The target, a DUF6907 domain-containing protein from an unclassified Microbacterium: MTLTNGRIDAPCPVWCTGDHDASKDRRLTHRSNPAAVAAVERRGRLEDGPSIAVTVDLIVGLEQSHSELWVWLGPEDDASRGMAISFESAQRLSRALAQTLESAQQS

The starting nanobody, numbered sequentially rather than by an antibody scheme: QVQLQESGGGLVQAGGSLRLSCAASGSTISDYTPGWYRQAPGKQREFVAISYIRGTDYAGSVKGRFTISRDNAKNTVYLQMNSLEPEDTAVYYCNVQRPGLGYWGQGTQVTVSA

Structure prediction before any mutation:
């Protein structure tokens, strides 16, 4: 459903929460519920002494605006360590992660 | 752009209660992870409370006395502060963040008299 004049009456994608910001320029933005992954993060450098393992939630979500699909990902509590990347980049990252984990198991 | 406006601060006697509000505009707060921070004169800004997707967390000094909550219908985050102590005196800041993007409010003063 391509917009002919920027109207917002087109249906949401299946993954959209429907919880849009209806004001101003953002009313055409669709967002998913984020997926949260409980992770154990190692903080500190090995050469600097004992490292600390801490629990962090890594979150992943979708955002679509004007037919551009983006994936945002990173720690939930530290925006400076997160990013928004294109959907294609996220697909490449997913494949690289899977391949890396598989190689660690092929000993 | 998200804009955050804190309110509900003021002067209160020790043992009293206040509820801070943080109204968001320009986006829905449900897209972000909200938190509260505070800064006393001459000190660094410190963490107070955060509302993660999976639960809440608090600074040790406020645990059991402060409660973060949100009302998505009003696009607002709250900090309920009970059993206030003079050490809680600070400017309180609302924050919302997600990976790669974060916003801060301008702060609201809380003063707790002995």
């Amino acid at each position: 459903m391509t917009l002919t004049n920027g109207r917002i009456d087109a249906p949401c994608p299946v993954w959209c929460t429907g919880d849009h910001d209806a004001s101003k320029d953002r009313r055409l933005t669709h967002r998913s519920n984020p997926a949260a992954v409980a992770a154990v993060e190692r903080r500190g450098r090995l050469e600097d002494g004992p490292s600390i393992a801490v629990t962090v939630d890594l979150i992943v979500g979708l955002e679509q605006s004007h037919s551009e699909l983006w994936v945002w990902l990173g720690p939930e509590d530290d925006a400076s360590r997160g990013m928004a990347i294109s959907f294609e980049s996220a697909q490449r990252l997913s494949r690289a992660l899977a391949q890396t984990l598989e190689s660690a198991q092929q000993s | 752009q998200v804009q955050l406006q804190e309110s509900g601060g003021g002067l209160v006697q020790a043992g009293g209660s206040l509820r801070l509000s943080c109204a968001a505009s320009g986006s829905t707060i449900s897209d972000y992870t909200p938190g509260w921070y505070r800064q006393a004169p001459g000190k660094q800004r410190e963490f107070v409370a955060i509302s993660y997707i999976r639960g809440t967390d608090y600074a040790g000094s406020v645990k059991g006395r402060f409660t973060i909550s949100r009302d998505n219908a009003k696009n607002t985050v709250y900090l309920q502060m009970n059993s206030l102590e003079p050490e809680d005196t600070a400017v309180y800041y609302c924050n919302v963040q997600r990976p790669g993007l974060g916003y801060w409010g301008q702060g609201t003063q809380v003063t707790v008299s002995a």

The site combined acidic loops with a partly hydrophobic sheet. CDR1 met the target's D19 and R31, CDR2 its A36, D57, E76 and D77, and CDR3 the area around its W72 and A79. Nothing was measured: all structures and binding effects were computational predictions. Each variant was built on the reference, the best design up to that point.

The first variant combined Y32R and G100F. Binder Y32 had no steady contact, and G100 made a backbone hydrogen bond with target A79. The pair was computed to be unfavorable. No reliable pose emerged, so neither mutation could be singled out.

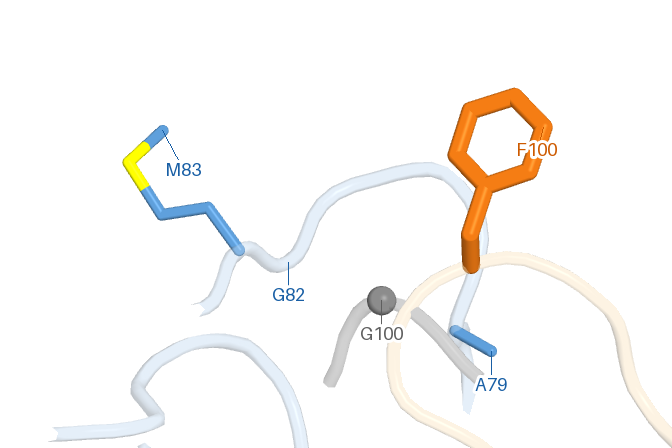
G100F overlaid on the reference pose near target A79, G82 and M83, with the old side chain gray, the new one orange and target residues blue. Here and below, any dashes link polar atoms that lie close in one sampled model; the text counts only contacts that most of the models share.

R54L replaced a CDR2 arginine that packed against target A36 and D57, hydrogen-bonding to the former's backbone and pairing with the latter's charge. It was predicted to be harmful. The complex became uncertain, perhaps because leucine left D57 without a positive partner.

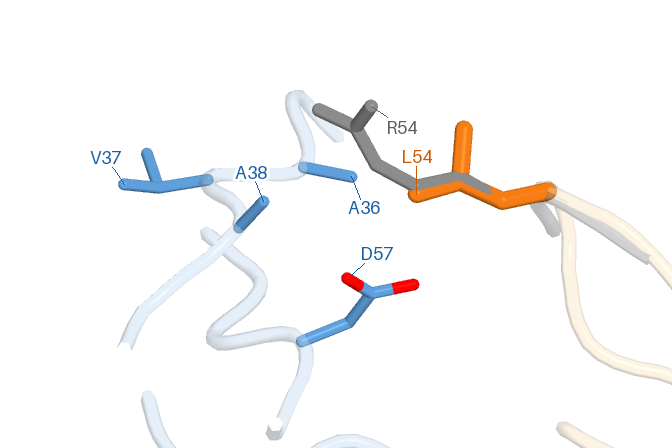
R54L overlaid on the reference pose near target A36, A38 and D57.

Q97M and R98G altered CDR3, where Q97 bonded to the backbone of target D77 and A79. R98 lay on target W72 and formed a salt bridge with E63, close to the like-charged R31. This variant was inferior by the score. It had no dependable pose, plausibly because two polar anchors went at once.

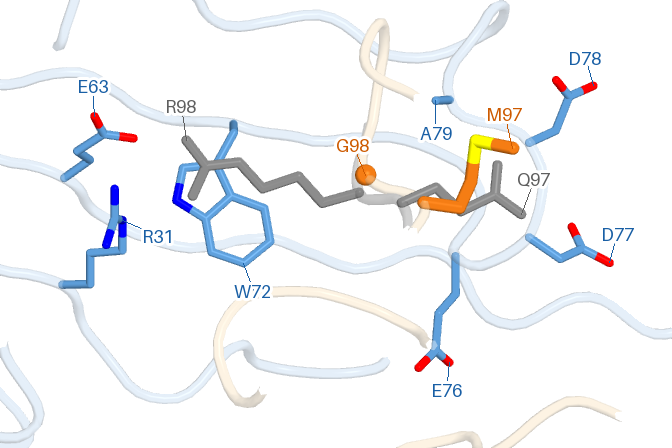
Q97M and R98G overlaid on the reference pose near target E63, W72, D77 and A79.

I53R came with G100V. Binder I53 packed on target P34 and E76 and bonded to E76 through its backbone, while G100 held target A79. The modelled interface deteriorated. No convincing pose was found; arginine may have suited the nonpolar contact at 53 poorly, though it was not tried alone.

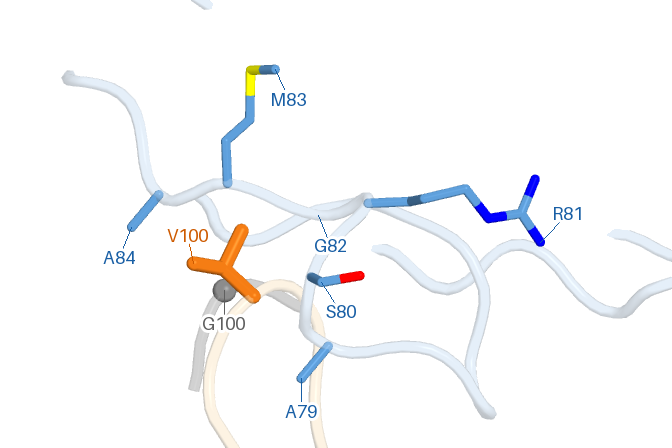
G100V overlaid on the reference pose near target A79, G82, M83 and A84.

Y52K exchanged a CDR2 tyrosine that rested on target E76 and D77 and hydrogen-bonded to D77. The variant was far superior by the score and became the reference. Lysine gave up D77, kept E76 and formed a salt bridge with target D57. Binder I53 and R54 also gained packing on target A36 and A38, respectively. A flexible cation probably fitted between the acids and let CDR2 settle onto the sheet.

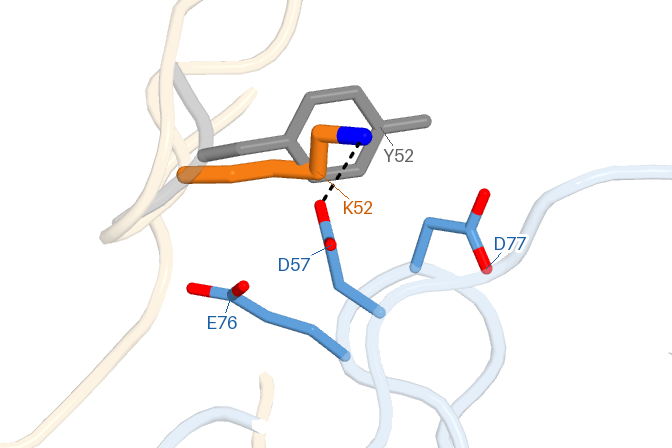
Y52K with target D57, E76 and D77.

In the variant with Q97R and G100M, both original residues bonded to the backbone of target A79, and Q97 also packed on D77 and A79. The combination was predicted to be harmful. Arginine bonded to the backbone of target D77 instead, while methionine kept its A79 bond and reached G82, M83 and A84. The added packing may not have offset the loss of glutamine's hold on A79.

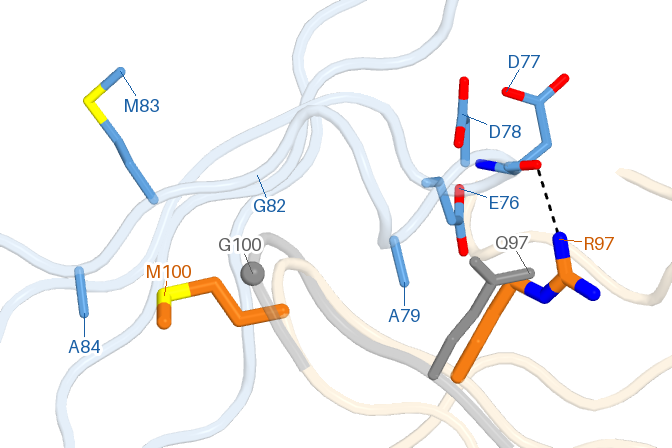
Q97R and G100M with target D77, A79, G82, M83 and A84.

R98F and G102R removed the arginine contacting target E63 and W72 and placed one where glycine had only grazed A79. The modelled interface deteriorated. F98 still packed on target W72 and R102 paired with D78, but the E63 salt bridge vanished and binder P99 lost W72. A new peripheral salt bridge apparently could not compensate for disturbing the middle of CDR3.

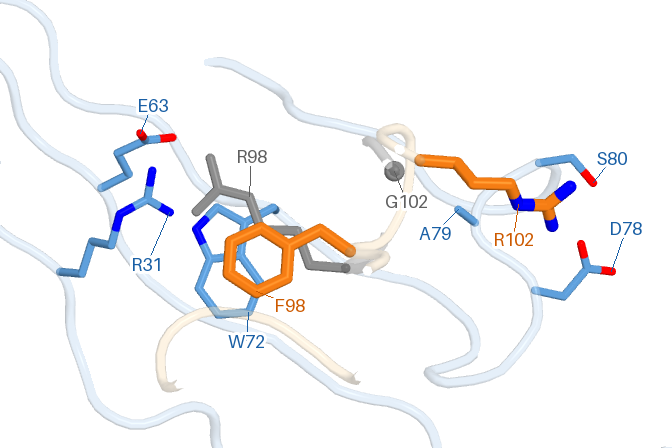
R98F and G102R with target E63, W72 and D78.

T28M and L101E changed a threonine packed on target D19 and a leucine that scarcely reached A79. Together they were predicted to be harmless, without benefit, and were not kept. Methionine shifted to target D21, glutamate sat near the like-charged E63, and binder R98 gained packing on target R31. These effects may have been small or may have cancelled.

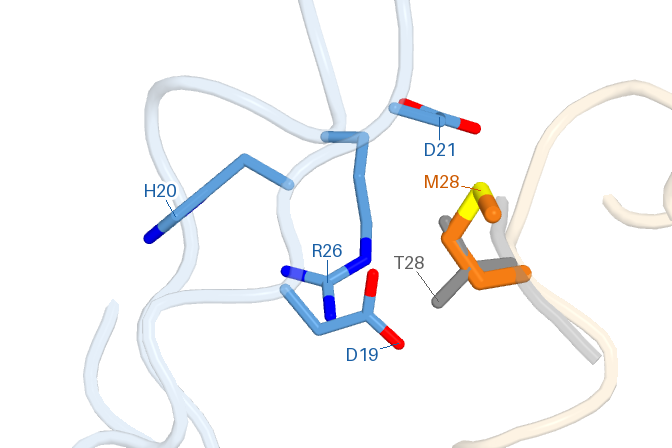
T28M with target D19, H20 and D21.

R98S and L101F again replaced the partner of target E63 and W72, along with the leucine at the edge of A79. The computed effect was unfavorable. Serine hydrogen-bonded to target R31 but reached neither former partner, phenylalanine made only glancing contacts, and binder D31 lost its salt bridge with target R31. Relieving the like-charge pairing seemed not to repay the loss of arginine's reach.

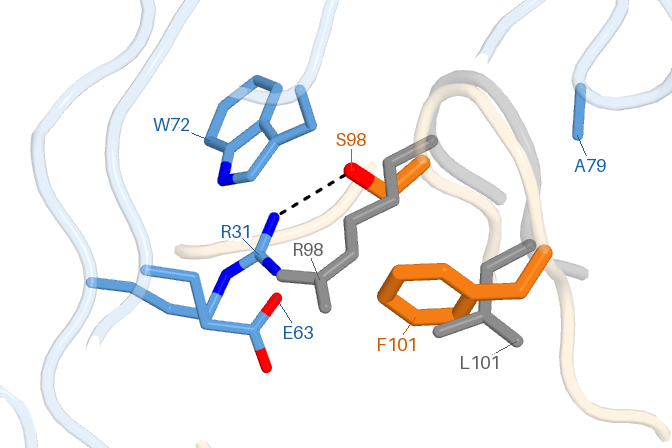
R98S and L101F with target R31, E63, W72 and A79.

I53N put an amide where isoleucine now packed on target P34, A36 and E76. By the score, it was inferior. Only the backbone bond to E76 survived, and binder R54 and Q97 lost packing on target D57 and A79, respectively. This single mutation suggested that hydrophobic bulk at 53 helped seat the surrounding interface.

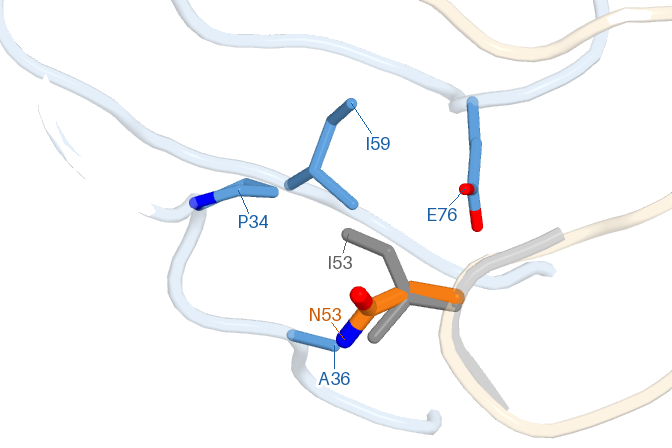
I53N with target P34, A36 and E76.

D31N was paired with G100V. Binder D31 formed a salt bridge with target R31, and G100 offered only its backbone bond to A79. The modelled interface improved, and both mutations were carried forward. Asparagine merely brushed target D19, D21 and R31, while valine kept the A79 bond and packed on G82 and M83, although binder Q97 lost its A79 packing. The new nonpolar contact, less negative charge beside an acidic loop, or both could have helped. Valine's earlier setback had come with I53R and before Y52K.

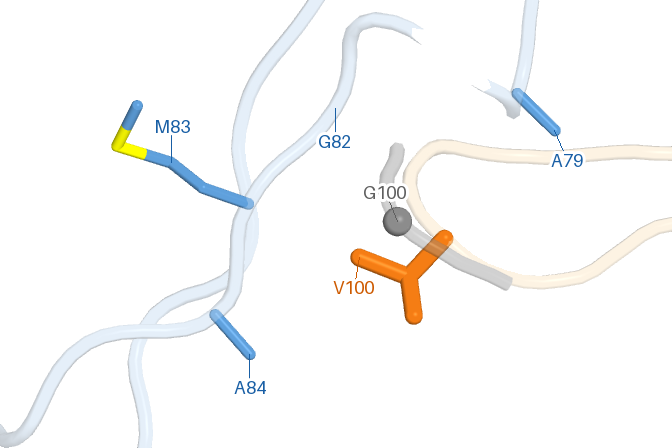
G100V with target A79, G82, M83 and A84.

R54L returned alongside V100H. Binder R54 packed on target A36, A38 and D57 and formed a salt bridge with D57; V100 lay against target G82 and M83. The pair was computed to be favorable and became the reference. Leucine kept all three packing partners, and histidine retained the A79 bond while covering M83 and A84. Unlike in the earlier R54L variant, binder K52 could now satisfy D57, which probably made the arginine dispensable. The gain could not be divided between the mutations.

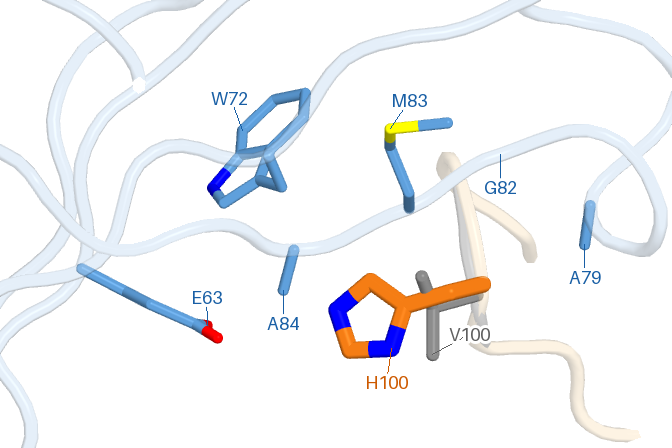
V100H with target A79, G82, M83 and A84.

G26K added a charge where the CDR1 glycine barely reached target D21. The predicted effect was neutral, and the reference stood. Lysine came no closer to engaging D21, suggesting that a nearby opposite charge was not enough by itself.

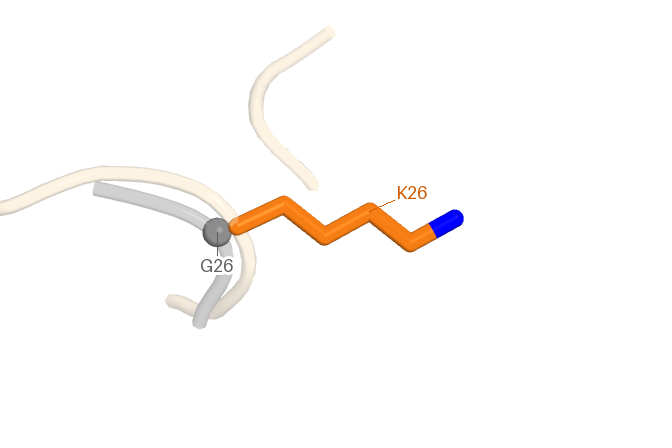
G26K, with no target residue close enough to be drawn.

T28I was combined with Y58I. Binder T28 now made a backbone bond to target D21, and Y58 had no lasting contact. The variant was about level by the score and was set aside. I28 kept the bond and added packing on target H20, while I58 stayed off the interface, so little of consequence seemed to change.

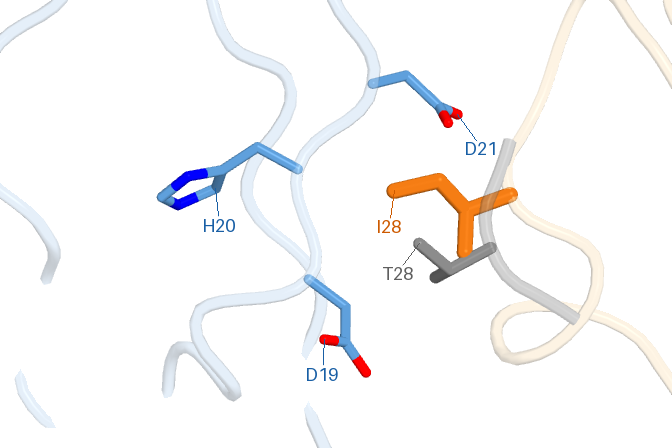
T28I with target D19, H20 and D21.

T28I was then paired with S27A; both original residues hydrogen-bonded to target D21, the threonine through its backbone. This was predicted to be helpful, and both were adopted. Alanine lost its bond, but I28 kept its own and packed on target D19. Binder N31 and Y32 gained bonds to D21, and binder G26 a backbone bond to target A22. Removing the serine hydroxyl may have let CDR1 resettle, though S27A was never tested alone.

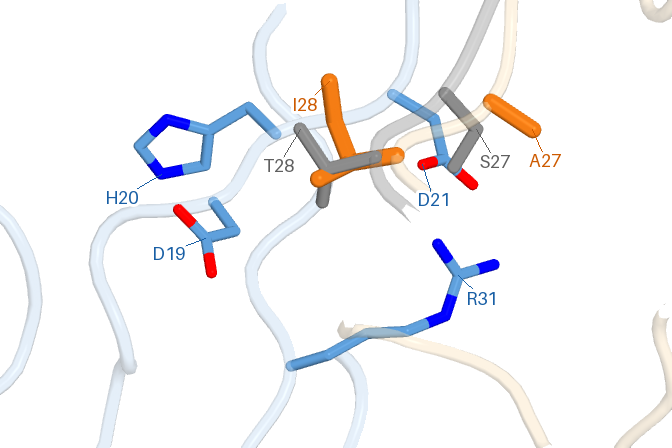
S27A and T28I with target D19, H20, D21 and R31.

N31D and T33S changed an asparagine bonded to target D21 and the D19 backbone, and a threonine bonded to and packed on target E76. The modelled interface deteriorated. Serine kept both E76 contacts, and aspartate restored the salt bridge with target R31. However, position 31 lost its hydrogen bonds, as did binder G26, I28 and Y32 with target A22 and D21. Despite some new packing elsewhere, repulsion from the acidic loop probably outweighed the salt bridge.

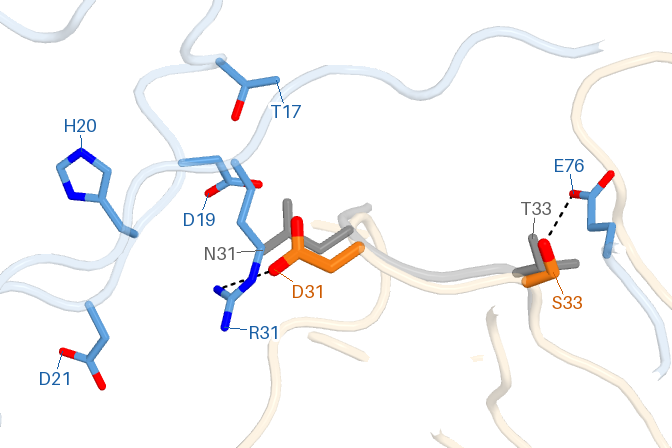
N31D and T33S with target D19, D21, R31 and E76.

The best design carried S27A, T28I, D31N, Y52K, R54L and G100H, and was far superior to the start by the score, with a confidently predicted interface: QVQLQESGGGLVQAGGSLRLSCAASGAIISNYTPGWYRQAPGKQREFVAISKILGTDYAGSVKGRFTISRDNAKNTVYLQMNSLEPEDTAVYYCNVQRPHLGYWGQGTQVTVSA

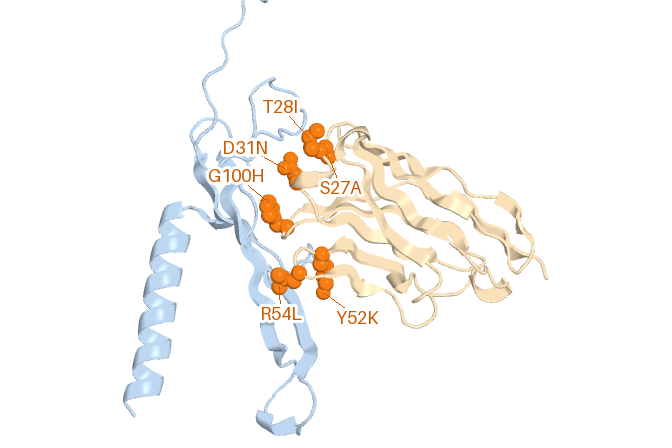
The final complex, with the target pale blue, the binder pale orange and side chains that differ from the start as orange spheres.

The predictions favored a CDR2 with lysine at 52 to pair with target D57, and a hydrophobe at 53 against target P34 and A36. Leucine at 54 suited target A36 and A38, but appeared acceptable only with D57 otherwise satisfied.

In CDR3, they favored keeping Q97 for the target backbone around A79 and R98 on target W72, even though the final model lacked the E63 salt bridge. Every variant replacing either scored worse, always with a second mutation present. Binder P99, never varied, covered target I59, W72, L73, G74 and G82. Position 100 accommodated valine or histidine against target M83 while keeping its backbone bond to A79.

In CDR1, they favored neutral hydrogen-bonding residues at 30 to 32 facing target D19 and D21, alanine and isoleucine together at 27 and 28, and a retained hydroxyl at 33 for target E76. They argued against a polar residue at 53, an acid at 31, and trading central contacts for charges at the rim.